# Reading a nanobody interface on arsenate reductase

The target is arsenate reductase from a Rhodospirillales bacterium, and the binder is a nanobody.

Target sequence: MIKIYGLKNCDTCRKAMKWLENEKIDYLFHDFRKNELSGDTIINWIEKVSSEQLLNRRGTTWRNLSENEKGLVVSDRIVDLLIKYPSLIKRPVFIFEKNILVGFKEDTQNILKNFRRIV

Starting nanobody: EVQLVESGGGLVQPGGSLRLSCAASGRTDNVFAMGWYRQAPGKGRELVAGILKSGSYPGYADSVKGRFTISRDNAKNTLYLQMNSLRPEDTAVYYCAFHLVINVGGLYTIKTYWGQGTLVTVSS

Modelled complex:
């Protein structure tokens, strides 16, 4: 079972879910907002993929942060920032067994197809 | 455990420069970010400059941007702060901090290690 974290209204997340359905790959979607994303989950993602790979710096949310808020990404308060502004997390995030993949690109698709074939 | 030792503080005239060093010892393989913080008398501790483990994404407080530069020497496990064009309002105790993800009883958590601080005084 593949878990997908993201935002329900995100075009890339919708494309990813449609692609998984077309490929007959079972998945469970988790929305970043509120009760679907915990601090413990974010800390685990930072450990596994780094905060650098996880941060979404291309959106208006990032541009609208103050310099003090941007500084939180290099501090122990990074988790609080990402819970407050989930759109700062790159999406989708795929979780299956011990693997974490960030984003929906061709190499991600190949990895997910290979996981399906093994399982 | 991580131990951090700052050095390079002192008395300097306005317009002068100092370079702070933070030597880290112990297990630092789980560091995700590190930075310099400062605390002036009667004020809270504030972030001055920070950097991700990879050396990318340096960030600076507005009050020091363009004057201070954070850098890291991975071989020496040392974090630096180059402070140029110093002003009296930069007077503070400067602390380095390393932010780690650690595993305690099977749970990942964030742990911050602090140095003891180095005093920077900018005065005539």

Structures and outcomes alike were computed, not measured in an assay, so whether any of these designs really binds is unknown.

## CDR2 and CDR3 against the target's helices

The first variant changed the starting design, which served as the first baseline, at three positions: I51T and L52F in CDR2, and Y108E in CDR3. In the baseline, I51 only grazed the target's V74, L52 lay against E52 and V74, and Y108 covered I43 and E47. Together, the three replacements probably impaired predicted binding, and severely. The model gave no pose it could trust, so no new contacts can be read. One plausible contributor is E108, which would put a negative charge near the target's own acidic E47, but the three effects cannot be separated. The baseline stayed as it was.

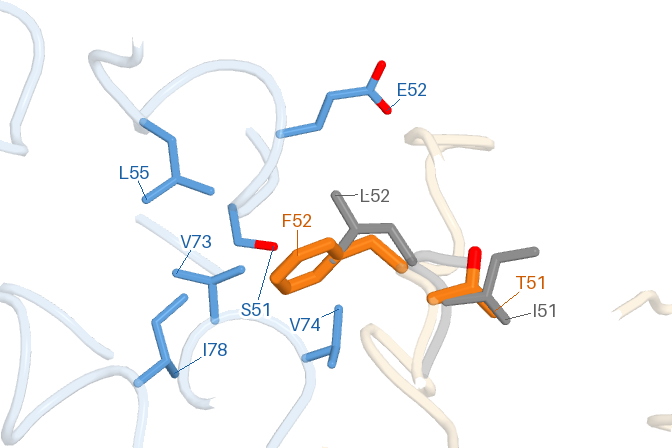
Close-up of I51T and L52F, with the old side chains in gray, the new ones in orange and target residues, including E52, V74 and I78, in blue. Throughout, dashed lines are the polar contacts of just the one model drawn; a bond that most other predictions lack is treated as absent in the text.

The next variant carried one replacement, G105S, in CDR3. G105 had no steady contact with the target. Predicted binding, given G105S, stayed level, and the baseline was kept. S105 made no steady contact either, which fits a position where a small side chain has little to meet.

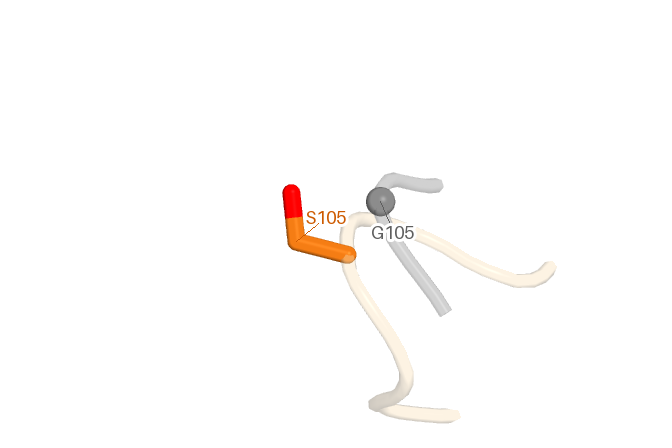
Close-up of G105S, with no target residue near enough to be drawn.

T109E came next, also in CDR3, where T109 just brushed the target's I43. What happened to predicted binding with T109E was that it went down steeply, and the baseline did not change. No reliable pose emerged. The likely reason is that glutamate brings a negative charge to a spot beside a hydrophobic isoleucine.

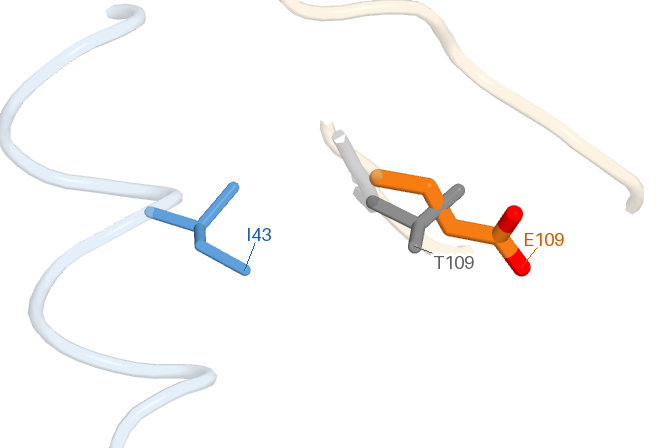
Close-up of T109E beside the target's I43.

L52R then tested CDR2 position 52 alone. As before, L52 lay against the target's E52 and V74. The modelled outcome of L52R for engagement of the target was a large loss, and the baseline stood. Opposite charges might have been expected to help, since arginine is positive and E52 negative, yet no dependable pose was found. Perhaps the long, charged side chain suited the neighboring V74 poorly.

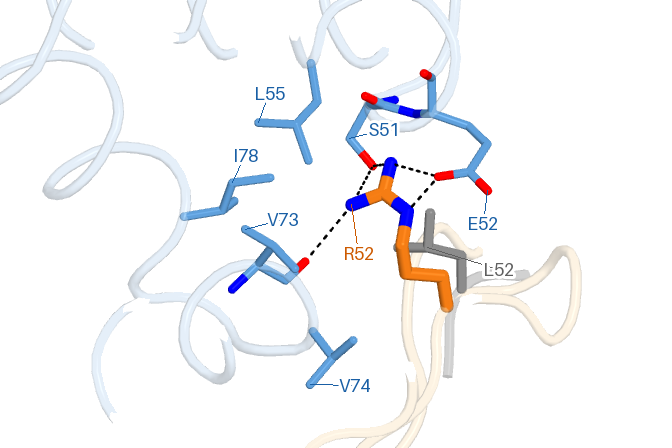
Close-up of L52R, with target residues including E52, V73, V74 and I78.

## CDR1 and the CDR3 tyrosine

F32R replaced an aromatic residue in CDR1. F32 rested on the target's I46 and I78, two hydrophobic helix residues. The replacement probably impaired predicted binding by a wide margin, so the baseline was retained. The pose could not be trusted, and a likely cause is the exchange of a greasy ring for a positive charge on a greasy surface.

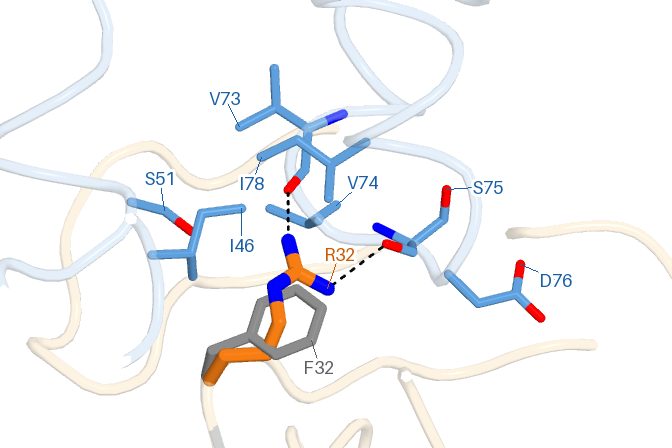
Close-up of F32R, with target residues including I46, V74 and I78.

Y108T returned to the tyrosine that covered the target's I43 and E47, this time with no other change. Predicted binding, given Y108T, dropped sharply, and the baseline remained in place. Again there was no credible pose from which to read contacts. Threonine is much smaller and has no ring, so it probably could not cover the same surface.

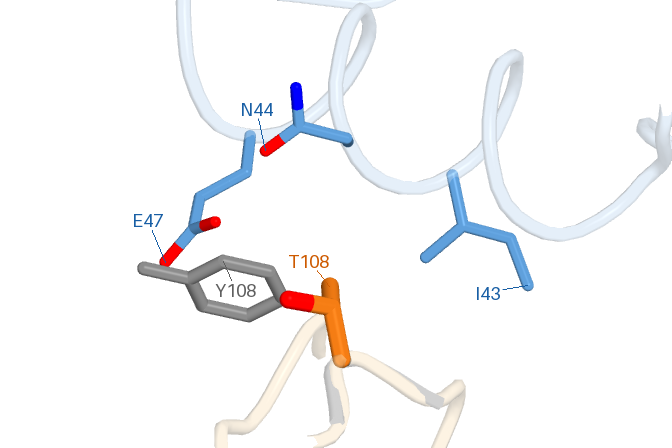
Close-up of Y108T, with the target's I43, N44 and E47.

Another variant combined F32H and A33V in CDR1 with S56R in CDR2. F32 touched I46 and I78, A33 sat against V74, and S56 hydrogen-bonded to E52. What happened to predicted binding with this trio was that it fell a long way, leaving the baseline unchanged. The complex had no convincing pose. Histidine is more polar than phenylalanine, which may have hurt at position 32, but the data do not divide the blame among the three.

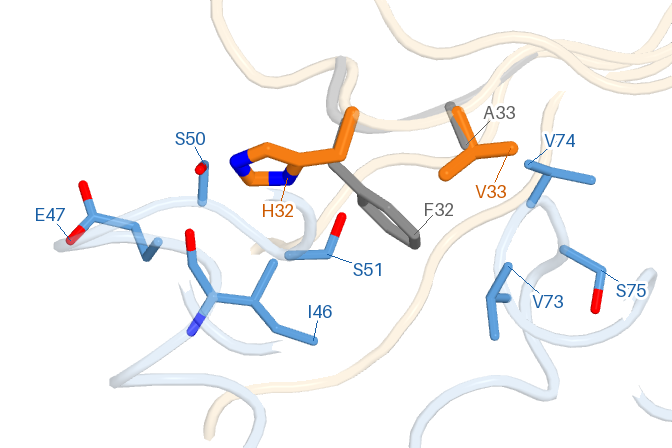
Close-up of F32H and A33V, with target residues including I46, V74 and S75.

## The CDR2 loop beside E52

The following variant made three CDR2 replacements: L52D, K53R and P58T. L52 lay against the target's E52 and V74, while K53 and P58 had no steady contact. The modelled outcome of the trio for engagement of the target was an improvement, and this variant became the new baseline. D52 still touched E52, despite the two like charges, and R53 gained a hydrogen bond to E52 through its backbone. T58 touched nothing steadily. Elsewhere, the backbone of S54 also bonded to E52 and Y57 reached V74, while S56 lost its hydrogen bond to E52. The new backbone hydrogen bonds may have helped offset the crowding of negative charges, but no single replacement can take the credit.

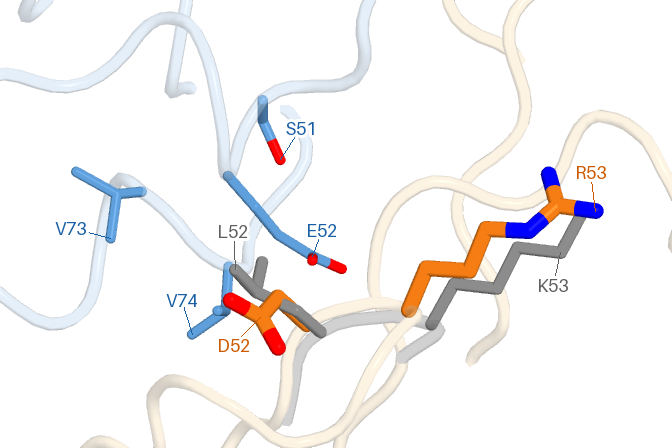
Close-up of L52D and K53R, with the target's S51, E52, V73 and V74.

On this new baseline, a variant combined G55S and S56F in CDR2 with Y108T in CDR3. G55 had no steady contact and S56 sat only at the edge of E52 and R57. Y108 hydrogen-bonded to D40 through its backbone and covered I43 and N44. The three replacements probably impaired predicted binding, and the baseline was kept. S55 remained without contact, F56 merely skimmed R57, and T108 held on to I43 alone. The smaller threonine plausibly cost the contact with N44, although the other two changes may also have contributed to the loss.

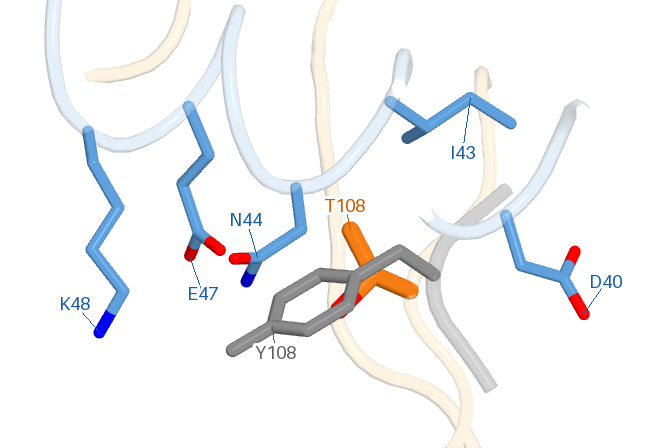
Close-up of Y108T, with target residues including D40, I43, N44 and E47.

## Along CDR3, and back to S56

N103K altered a CDR3 residue that had no steady contact with the target. Predicted binding, given N103K, rose, and the variant became the new baseline. K103 did not make a steady contact either, and the pose even lost two interactions with E52: the touch from D52 and the backbone hydrogen bond from S54. The contacts therefore do not explain the gain.

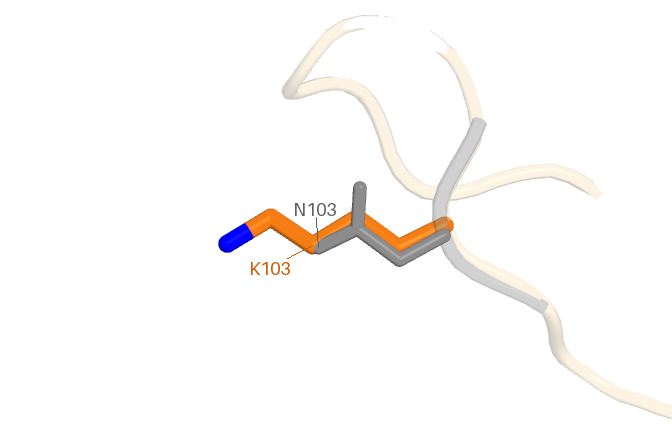
Close-up of N103K, with no target residue near enough to be drawn.

G105S was then tried again, now on the updated baseline, where G105 still lacked a steady contact. What happened to predicted binding was that it stayed put, as did the baseline. S105 found no partner, consistent with a position that is indifferent to this small change.

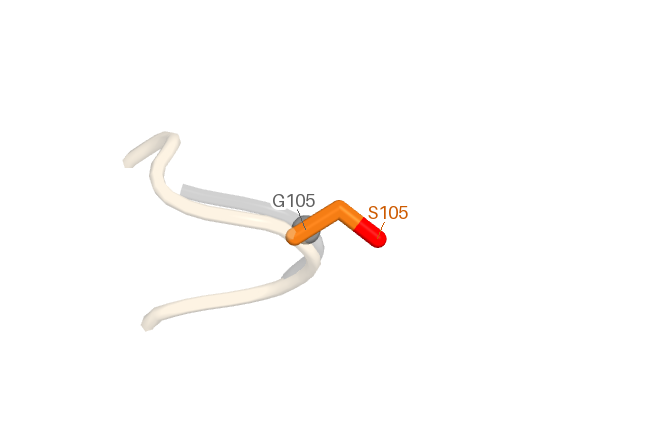
Close-up of G105S in the later design, with no target residue near enough to be drawn.

S56M changed a CDR2 serine that, in this baseline, hydrogen-bonded to the target's E52 and lay against it. The modelled outcome of S56M for engagement of the target was a loss, so the baseline held. M56 kept only a marginal touch on E52. Methionine's nonpolar side chain cannot replace serine's hydrogen bond, which is the probable reason.

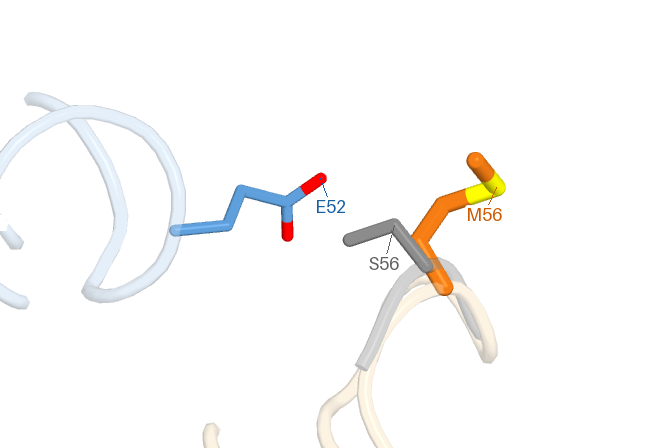
Close-up of S56M beside the target's E52.

The next variant joined V31Q in CDR1 to L100G and V101I in CDR3. V31 and L100 had no steady contacts, while V101 sat against the target's I43 and E47. With the three replacements together, binding was predicted to be better, and the variant became the new baseline. I101 kept both of V101's contacts, and Q31 and G100 still had none. Elsewhere, F32 gained contact with V74, and T112 gained a hydrogen bond to D76. Isoleucine is slightly larger than valine and just as hydrophobic, so it plausibly suits I43, but the predicted gain belongs to the set.

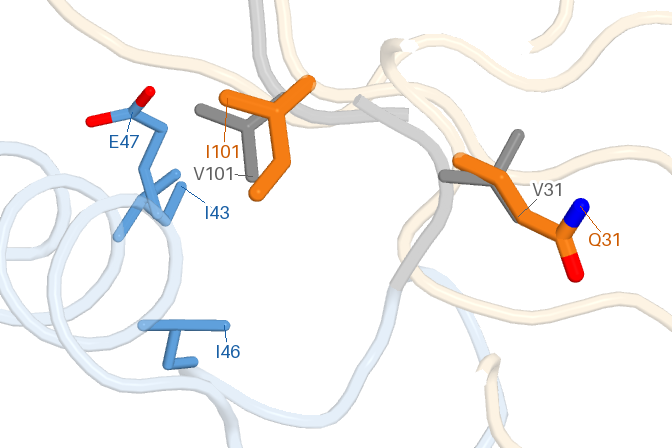
Close-up of V31Q and V101I, with the target's I43, I46 and E47.

## The hydrophobic patch around V74

A CDR2 variant brought together I51F, S54Y and S56A. I51 grazed the target's V74, and S54 and S56 each sat at the margin of E52. Predicted binding, given all three, dropped heavily, and the baseline was not replaced. F51 still only grazed V74, Y54 moved onto S50, and A56 settled against E52. L47 gained V74, but F32 lost I46, V74 and I78 together. The bulkier residues at 51 and 54 may have shifted the binder away from that patch, though the variant does not show which was responsible.

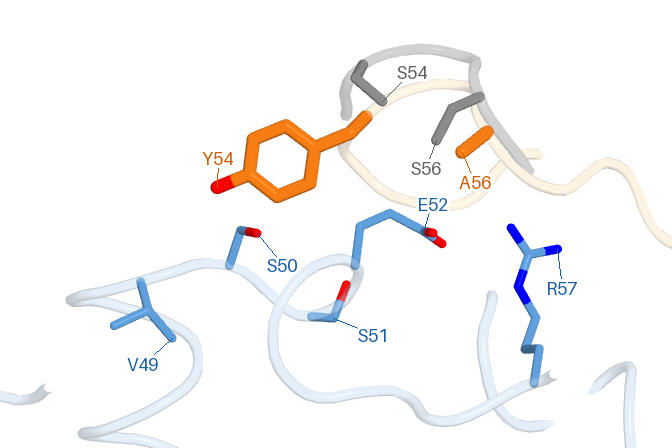
Close-up of S54Y and S56A, with target residues including S50, E52 and R57.

F32I went back to the CDR1 aromatic, which now covered the target's I46, V74 and I78. What happened to predicted binding with F32I was that it went down, and the baseline stayed. I32 kept I46 but lost the other two. I101 picked up I46, while K65 lost its contact with E67. Isoleucine is hydrophobic but smaller and not aromatic, so it probably covered too little of the patch.

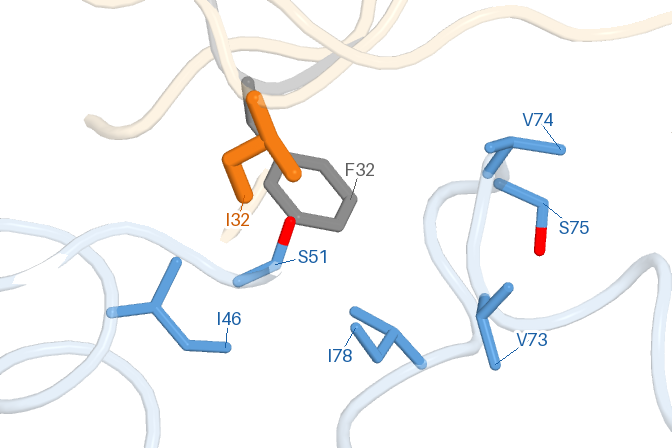
Close-up of F32I, with target residues including I46, V74 and I78.

Another variant paired F32L with T109V and T112H in CDR3. F32 covered the same three residues, T109 brushed I43, and T112 hydrogen-bonded to D76. The modelled outcome of the trio for engagement of the target was a large loss, and the baseline was unchanged. L32 kept only I78, V109 still brushed I43, and H112 kept the hydrogen bond while also resting against D76. Contacts to E52 from D52 and the S54 backbone returned, and I101 reached I46, but L47 lost G71, and both D62 and K65 lost E67. Leucine's smaller, nonaromatic side chain is a likely contributor, not a proven cause.

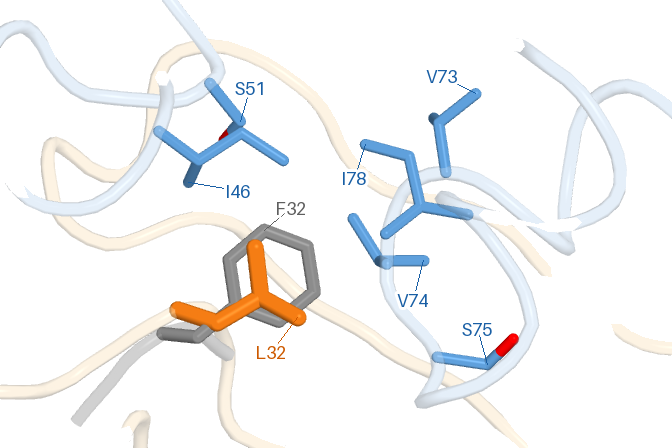
Close-up of F32L, with target residues including I46, V74 and I78.

Next came three CDR3 replacements: H99G, G106V and L107V. H99 sat against the target's S75 and D76, G106 came close to D40, and L107 lay against D40. Together they probably impaired predicted binding greatly, so the baseline survived. G99 and V106 had no steady contact, V107 kept D40, and Y108 no longer lay against D40. F32 gained S75 and I101 gained I46. Glycine has no side chain with which to replace histidine's contacts, a plausible part of the loss.

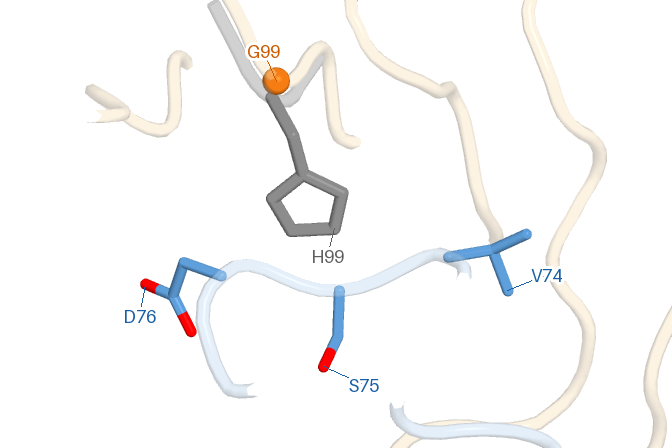
Close-up of H99G, with the target's V74, S75 and D76.

G50L placed a larger residue in CDR2, where G50 just grazed the target's V74. Predicted binding, given G50L, dropped drastically, and the baseline was retained. No trustworthy pose resulted. Leucine is far bulkier than glycine, and there was probably no room for it.

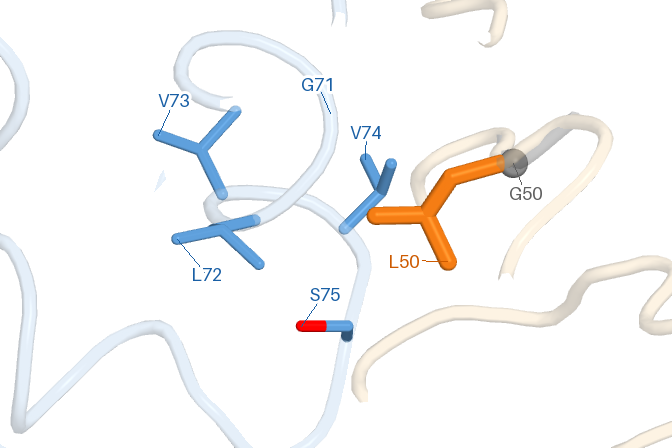
Close-up of G50L, with target residues including G71, V73 and V74.

## The best design

The best design overall was the variant that introduced V31Q, L100G and V101I. It also carried L52D, K53R, P58T and N103K, and it was predicted to be far better than the starting nanobody.

Best nanobody: EVQLVESGGGLVQPGGSLRLSCAASGRTDNQFAMGWYRQAPGKGRELVAGIDRSGSYTGYADSVKGRFTISRDNAKNTLYLQMNSLRPEDTAVYYCAFHGIIKVGGLYTIKTYWGQGTLVTVSS

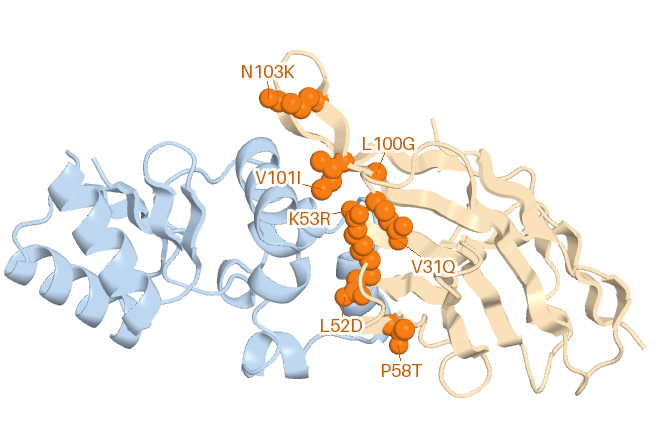
The whole final complex, with the target in pale blue, the binder in pale orange and side chains that differ from the start as orange spheres.

## What this target wants from a binder

The predictions favor a large aromatic residue at binder position 32, over the target's I46, V74 and I78. Arginine and isoleucine each lost ground alone, and histidine and leucine did so in company. Tyrosine at 108 is favored beside D40, I43 and N44: threonine was predicted to be worse alone, and glutamate appeared only in a losing group. Position 101 accepts valine or isoleucine against I43 and E47.

Near E52, a small polar residue is favored at 56. Methionine was predicted to be worse alone, and arginine, phenylalanine and alanine appeared only in losing combinations. At 52, arginine is best avoided, whereas aspartate was favored alongside K53R and P58T, so its own value is unsettled. Around the edges, K65 forms a salt bridge with E67 in the final model, T112 hydrogen-bonds to D76, and H99 touches S75 and D76. These contacts seem worth keeping, although none was tested alone.

The predictions also advise against bulk at position 50 and negative charge at 109. Position 105 tolerates glycine or serine equally. Lysine at 103 is favored for reasons the contacts do not reveal, a reminder that a helpful change need not touch the target.